# Refining a minibinder against a Holliday junction resolvase

The target was a Holliday junction resolvase from the TACK group of archaea, a type of enzyme that cuts four-way DNA junctions. The site comprised several β-strands, their connecting loops and a neighbouring helix, and the binder was a helical protein of 77 residues.

Target sequence: MGASSYYKGRNREYYAMRLLKKKGWVCVRSAASHSPADILAAKNGVVRLIQVKSGKINLKERKDLKRWAKAFKAKAEVWHFKNGRIIKETLKIVKERRG

Starting binder: EEEEELSDEEIKFFLEFVKGNEDIKEVYKLAKQLLKIHPKGKAAKKFEKIIKALEKAAKKDGKPGEELAKELEKAAS

The predicted pose of the binder on its target:
Amino acid sequence: MGASSYYKGRNREYYAMRLLKKKGWVCVRSAASHSPADILAAKNGVVRLIQVKSGKINLKERKDLKRWAKAFKAKAEVWHFKNGRIIKETLKIVKERRG
Amino acid sequence: EEEEELSDEEIKFFLEFVKGNEDIKEVYKLAKQLLKIHPKGKAAKKFEKIIKALEKAAKKDGKPGEELAKELEKAAS
């Protein structure tokens, strides 16, 4: 029930939120023009920051998403919409012990 | 030692993220989840104020967007 190949950026975000809500996640879409993430979701003590992309995510975007996810104690995820499919990537956020 | 408290930076990030959001019921539910996850300290008190502002806005079947933004700014200050 998702013809994601016809979705533009904002529609992709709404579709992702629909999938999350079906699985019981409470979620909101970002209203900020310069937010490092498109969706903030929470369920059962877990917080996720999700950026929805139709193309590649560069190193700066990865760093920004990871920085904010670490500060917010959230999982950092990138959902890639490509050819009608969603490929989900979870970015590794390592607890720094070296200072 | 433990990073259980939300910092002022994290609260500001949340407010920037949800500012102007029209789905106040979802924002309210999210704020309650965040309070459960971060239940201590100054951040929790700010989330409690935000939740009260959202409850007040939800009771008004009017135009919650601008009024909500003002209430959230005040709760965060």
């Amino acid at each position: 029930m998702g013809a994601s190949s016809y979705y533009k950026g904002r529609n992709r975000e709404y579709y992702a939120m629909r999938l999350l809500k079906k699985k019981g996640w409470v979620c909101v879409r970002s209203a900020a023009s310069h937010s490092p993430a498109d969706i903030l979701a929470a369920k059962n003590g877990v917080v996720r920051l999700i950026q929805v992309k139709s193309g590649k995510i560069n190193l700066k975007e990865r760093k920004d998403l990871k920085r904010w996810a670490k500060a917010f104690k959230a999982k950092a995820e990138v959902w890639h919409f490509k050819n009608g499919r969603i490929i989900k990537e979870t970015l590794k956020i390592v607890k720094e012990r070296r200072g | 030692e433990e990073e259980e408290e939300l910092s002022d930076e994290e609260i500001k990030f949340f407010l920037e993220f949800v500012k102007g959001n029209e789905d106040i019921k979802e924002v309210y539910k999210l704020a309650k989840q965040l309070l459960k996850i971060h239940p201590k300290g100054k951040a929790a008190k700010k989330f409690e104020k935000i939740i009260k502002a959202l409850e007040k806005a939800a009771k008004k079947d009017g135009k919650p967007g601008e009024e909500l933004a003002k209430e959230l700014e005040k709760a965060a200050s």

All structures and effects described here were computed, and none was confirmed by experiment.

## Round 1: Ile37→Lys

Ile37, in the binder's second helix, rested against target Gly45. Ile37→Lys was expected to leave affinity about the same and was not kept. The lysine hydrogen-bonded to the Gly45 backbone and touched target Val47 and Lys73, but a salt bridge from binder Glu9 to target Arg67 disappeared, perhaps offsetting the gain.

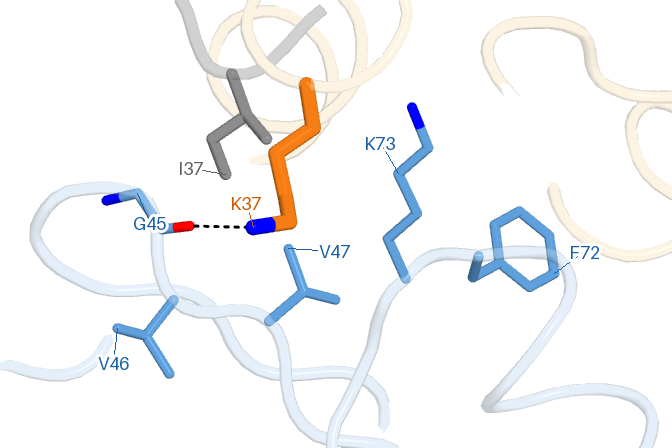
Ile37→Lys, with the old side chain in gray, the new one in orange, and target residues including Gly45, Val47 and Lys73 in blue. In every panel, a dashed line is a polar contact in that particular model; the description keeps to bonds found in a majority of the models.

## Round 2: Phe14→Met

Phe14, in the binder's first helix, packed against target Leu40 and Phe72. With Phe14→Met, the design was predicted to bind far more loosely, and the edit was rejected. No reliable binding arrangement emerged. Methionine is hydrophobic too, so the ring's rigid, flat shape probably mattered.

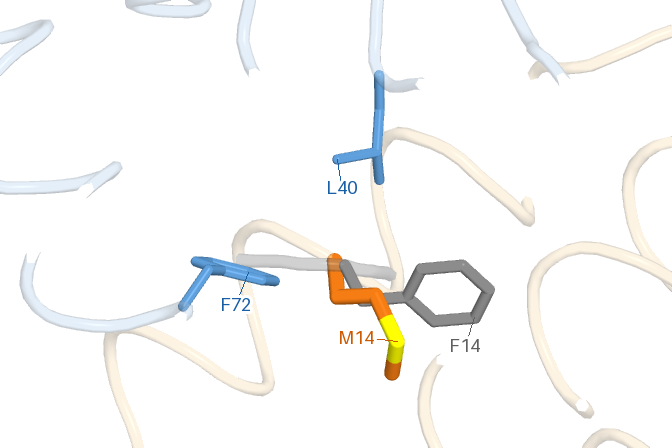
Phe14→Met beside target Leu40 and Phe72.

## Round 3: Lys19→Pro

Lys19, in a binder loop, only grazed target Ala31. Once Lys19→Pro was made, the predicted interaction was severely undermined, and the edit was dropped. The binder could not be placed with confidence. So slight a contact hardly explained this, but proline restricts the backbone and may have distorted the loop.

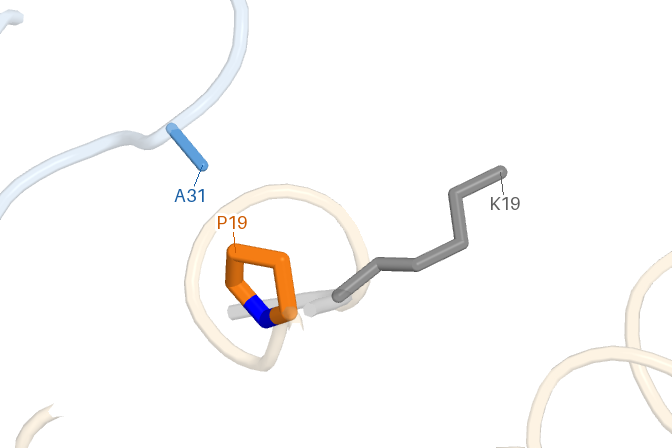
Lys19→Pro near target Ala31.

## Round 4: Glu10→Leu

Glu10, in the binder's first helix, lay against target Ala71 and Phe72 and hydrogen-bonded to the Phe72 backbone. Glu10→Leu improved predicted affinity, giving a new best design so far. Leucine kept the packing, while binder His38 now bonded to that backbone and binder Phe17 reached target Trp68. A hydrocarbon side chain probably suited this nonpolar patch better than a carboxylate, which is costly to strip of water.

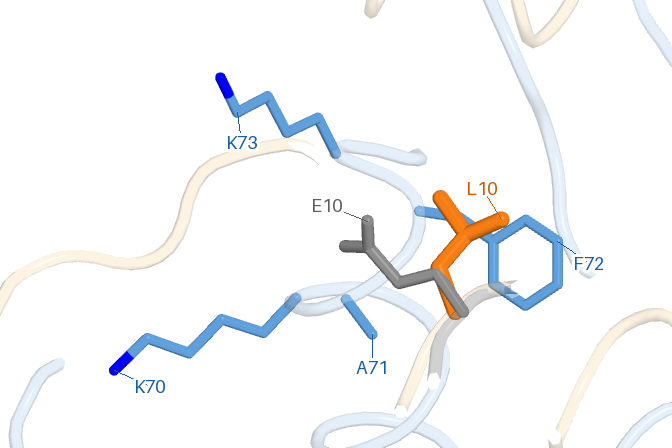
Glu10→Leu beside target Ala71 and Phe72.

## Round 5: Asn21→Asp

Asn21, in a binder loop, hydrogen-bonded to the backbone of target Arg29. Asn21→Asp was expected to leave affinity essentially intact and was not adopted. Aspartate barely reached Arg29, suggesting that the hydrogen bond was dispensable.

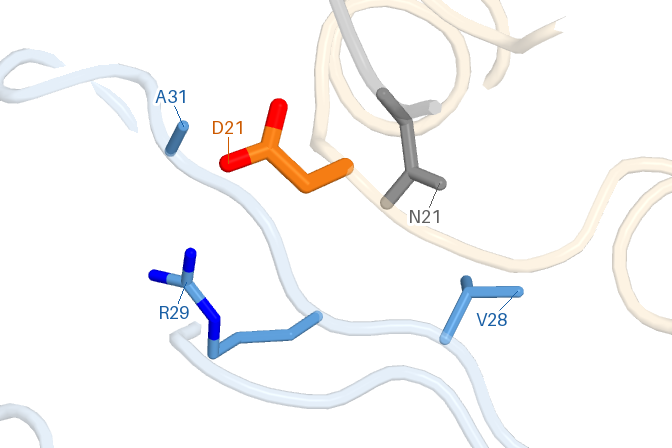
Asn21→Asp near target Val28, Arg29 and Ala31.

## Round 6: Leu34→Trp

Leu34, in the binder's second helix, sat against target Val47 and Phe72. Leu34→Trp yielded a much looser binder in the prediction and was discarded. No trustworthy model of the complex resulted, plausibly because the bulky indole did not fit the space that leucine had filled.

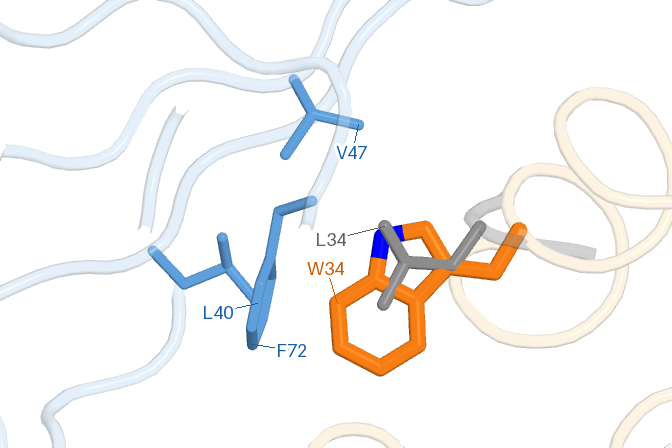
Leu34→Trp among target Leu40, Val47 and Phe72.

## Round 7: Glu26→Ala/Gln33→Asn

In the binder's second helix, Glu26 touched target Val26 and Val28 and hydrogen-bonded to the Cys27 backbone, while Gln33 packed on target Ala42. Once Glu26→Ala/Gln33→Asn was made, the modelled interaction was strengthened, and both edits were carried forward.

Ala26 made only glancing contact, whereas Asn33 stayed on Ala42 and added a hydrogen bond to the backbone of target Gly45. Removing a charge from beside the valines may have helped, as may the shorter amide, but their contributions could not be separated.

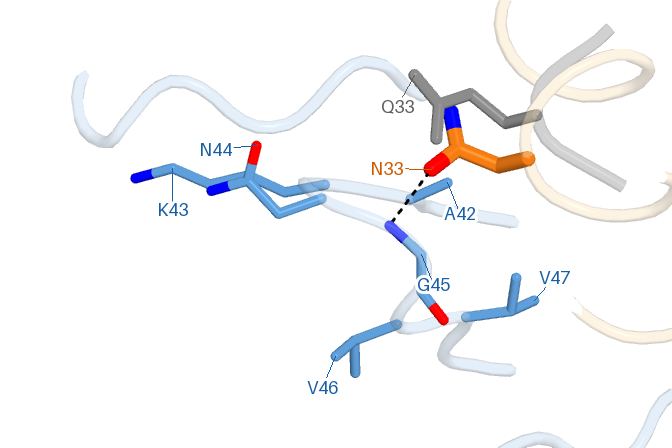
The Gln33→Asn edit beside target Ala42 and Gly45.

## Round 8: Glu1→Ser/Leu30→Ile

Glu1, at the binder's tip, had no stable contact. Leu30, in its second helix, packed on target Val26, Val28, Leu40, Ala41 and Ala42. Glu1→Ser/Leu30→Ile improved computed affinity and became the best design so far.

Ser1 also stayed clear of the target. Ile30 settled on Cys27, Val28 and Leu40, and binder Glu5 gained a salt bridge to target Arg67. Isoleucine's branching may have fitted the strands better, although neither edit was tested alone.

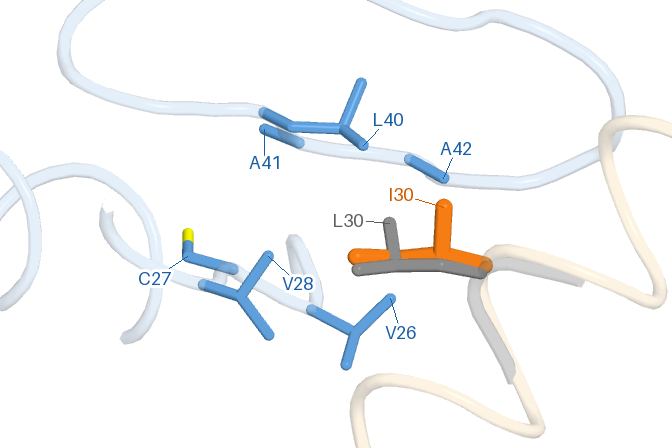
The Leu30→Ile edit over target Cys27, Val28 and Leu40.

## Round 9: Phe13→Arg

Phe13, in the binder's first helix, covered target Trp68, Ala71 and Phe72. Phe13→Arg was expected to leave affinity roughly unchanged and was not retained. Arginine still packed on Trp68 and Phe72, although binder Glu2 and Glu5 lost their salt bridges to target Arg67. Its long chain and flat guanidinium group could presumably stand in for a ring against these aromatics.

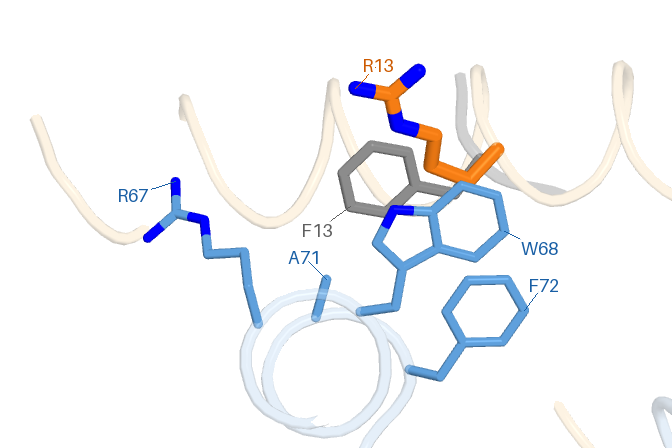
Phe13→Arg beside target Arg67, Trp68 and Phe72.

## Round 10: Leu10→Lys

Binder Leu10 packed against target Ala71 and Phe72. Leu10→Lys was predicted to yield a far looser binder, so leucine stayed. Lysine touched the same residues, but salt bridges from binder Glu2 and Glu5 to the target helix vanished. Like the original glutamate, it brought charge to a nonpolar patch, and a positive charge may have been especially unwelcome near target Arg67 and Lys70.

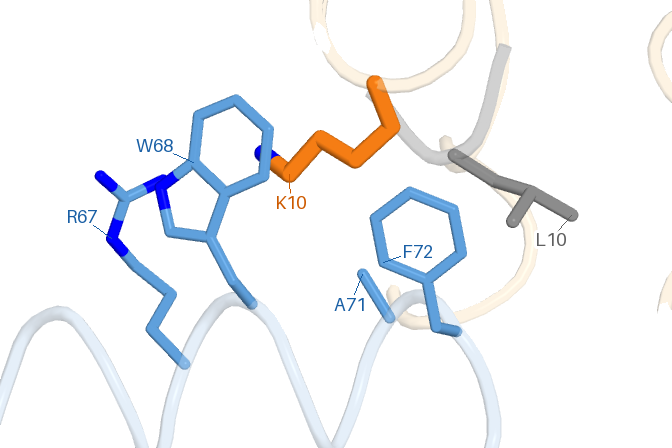
Leu10→Lys near target Arg67, Ala71 and Phe72.

## Round 11: Gly65→Asp

Gly65 lay in a binder loop with no lasting target contact. Once Gly65→Asp was made, the predicted interaction grew stronger, and this became the best design so far. Asp65 made no steady contact either, yet binder Phe17 gained packing on target Ser35 and Asp38, and binder Asn21 on target Val28. Any effect was presumably indirect, through loop shape or overall charge.

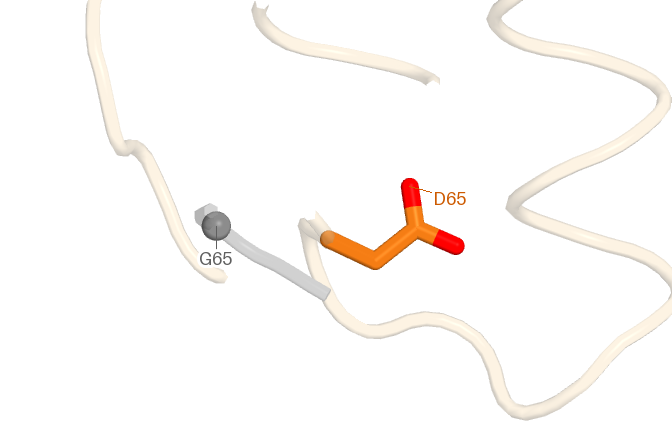
Gly65→Asp, with the old binder superimposed on the new pose and no target residue near enough to be drawn.

## Round 12: Glu3→Trp

Glu3, early in the binder's first helix, had no steady target contact at this stage. Glu3→Trp greatly weakened predicted affinity and was rejected. Tryptophan reached target Phe72, but binder Glu2 and Glu9 lost their salt bridges to target Lys70 and Arg67, respectively. The ring may have shifted the helix, and losing a negative charge near this basic surface may also have hurt.

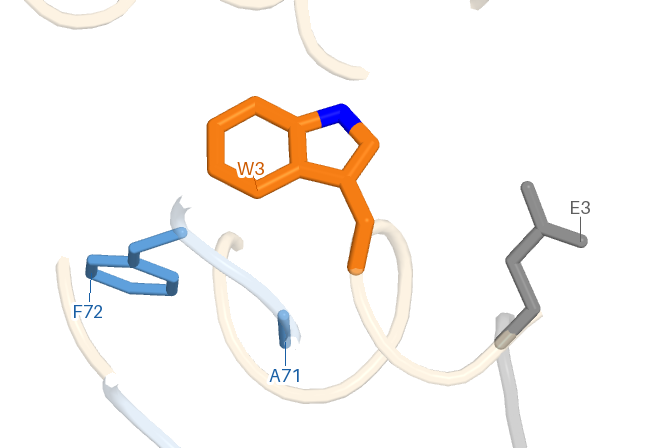
Glu3→Trp near target Ala71 and Phe72, with the old binder superimposed on the new pose.

## Round 13: Asn33→Ile

Binder Asn33 touched target Ala42 and hydrogen-bonded to the backbone of target Gly45. Asn33→Ile was expected to leave affinity much as it was, and asparagine was retained. Isoleucine packed on both residues, so nonpolar contact apparently could replace the hydrogen bond.

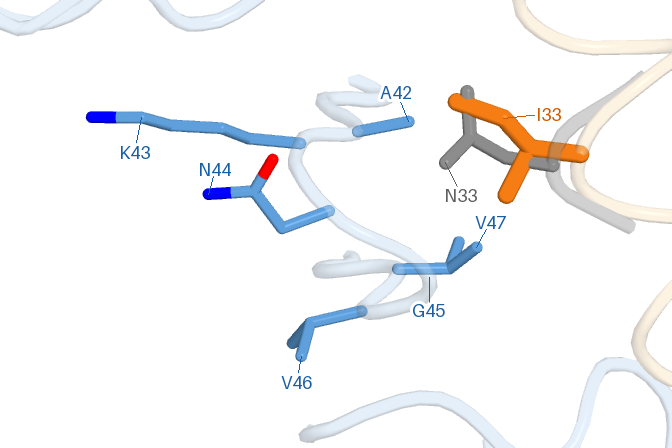
Asn33→Ile beside target Ala42 and Gly45.

## Round 14: Lys19→Glu/Lys29→Arg

Binder Lys19 brushed target Ala31, and Lys29, in the binder's second helix, leaned on target Val26. Lys19→Glu/Lys29→Arg gave a binder predicted to be about equivalent to the best design so far, and neither edit was kept. Both contacts persisted. The tolerance of a reversed charge at position 19 supported the idea that proline had disturbed the backbone there.

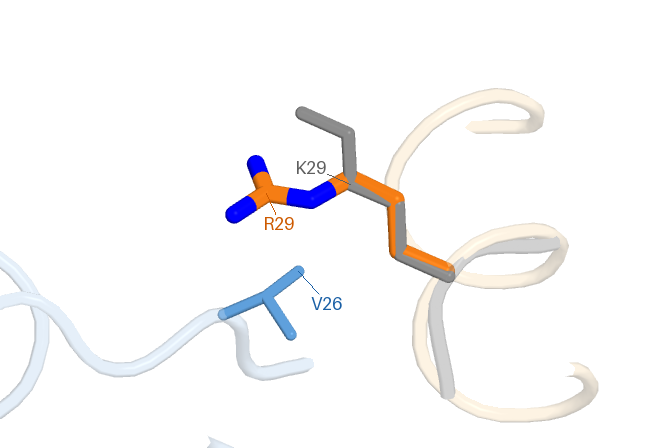
The Lys29→Arg edit beside target Val26.

## Round 15: Phe17→Arg

Phe17, in the binder's first helix, nestled in a broad patch that included target Val28, Ala37, Ile39, Leu40 and Trp68. Once Phe17→Arg was made, the modelled interaction was badly undermined, and the edit was discarded. Arginine hydrogen-bonded to target Ser30 and the Arg29 backbone and still touched Val28, but left most of the patch. These polar bonds seemingly could not repay the lost hydrophobic packing.

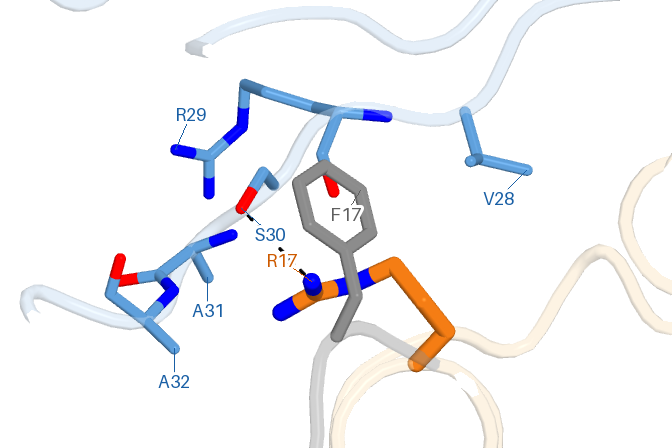
Phe17→Arg near target Val28, Arg29 and Ser30, with the old binder superimposed on the new pose.

## Round 16: Glu3→Asn

Binder Glu3 still lacked a stable partner on the target. Glu3→Asn lowered predicted affinity, though less than tryptophan had, and was not kept. Asparagine merely grazed target Glu96, so contacts did not explain the decline. Both replacements removed a negative charge, which may have provided longer-range attraction to the target's basic residues.

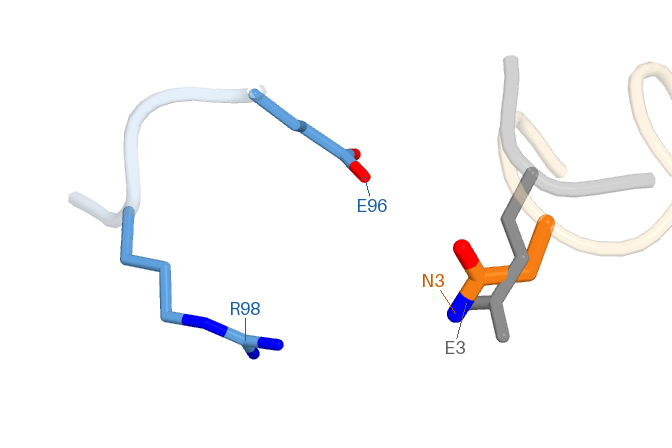
Glu3→Asn near target Glu96 and Arg98.

## The resulting design

The best design overall came from round 11 and carried Glu1→Ser/Glu10→Leu/Glu26→Ala/Leu30→Ile/Gln33→Asn/Gly65→Asp. It was predicted to bind far better than the starting binder, with a confidently modelled interface.

Final binder: SEEEELSDELIKFFLEFVKGNEDIKAVYKIAKNLLKIHPKGKAAKKFEKIIKALEKAAKKDGKPDEELAKELEKAAS

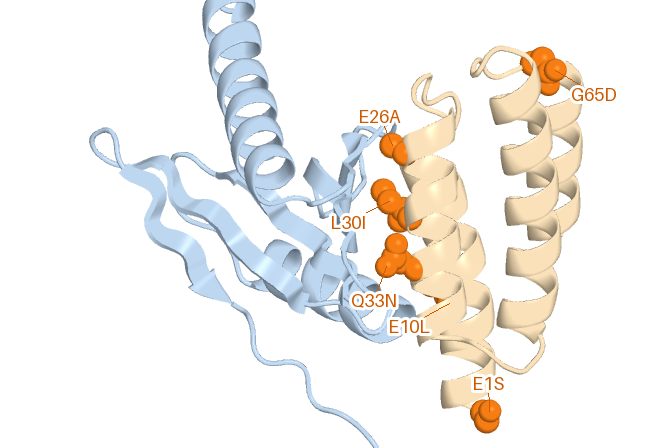
The final complex, with the target in pale blue, the binder in pale orange, and side chains that differ from the start as orange spheres.

## What this target wants from a binder

The predictions favored a closely fitted hydrophobic core. On the binder's first helix, this meant leucine at position 10 against target Ala71 and Phe72, phenylalanine at 14 against Leu40 and Phe72, and phenylalanine at 17 in the patch spanning Val28, Leu40 and Trp68. On the second helix, it meant medium-sized aliphatic side chains, with Ile30 on the target's strands and Leu34 against target Val47 and Phe72.

Around this core, the predictions favored an acidic start to the first helix, where binder Glu2 and Glu9 paired with target Lys70 and Arg67, and Glu3 outperformed both replacements. Aspartate was preferred to glycine at binder position 65, away from the interface. Positions 13, 21, 33 and 37 accepted the alternatives tried, without clear gain.

The changes to avoid, by these predictions, were a charged side chain at binder position 10, arginine at 17, methionine at 14, tryptophan at 34 and proline at 19. New hydrogen bonds did not reliably help, least of all when they came at the expense of hydrophobic packing.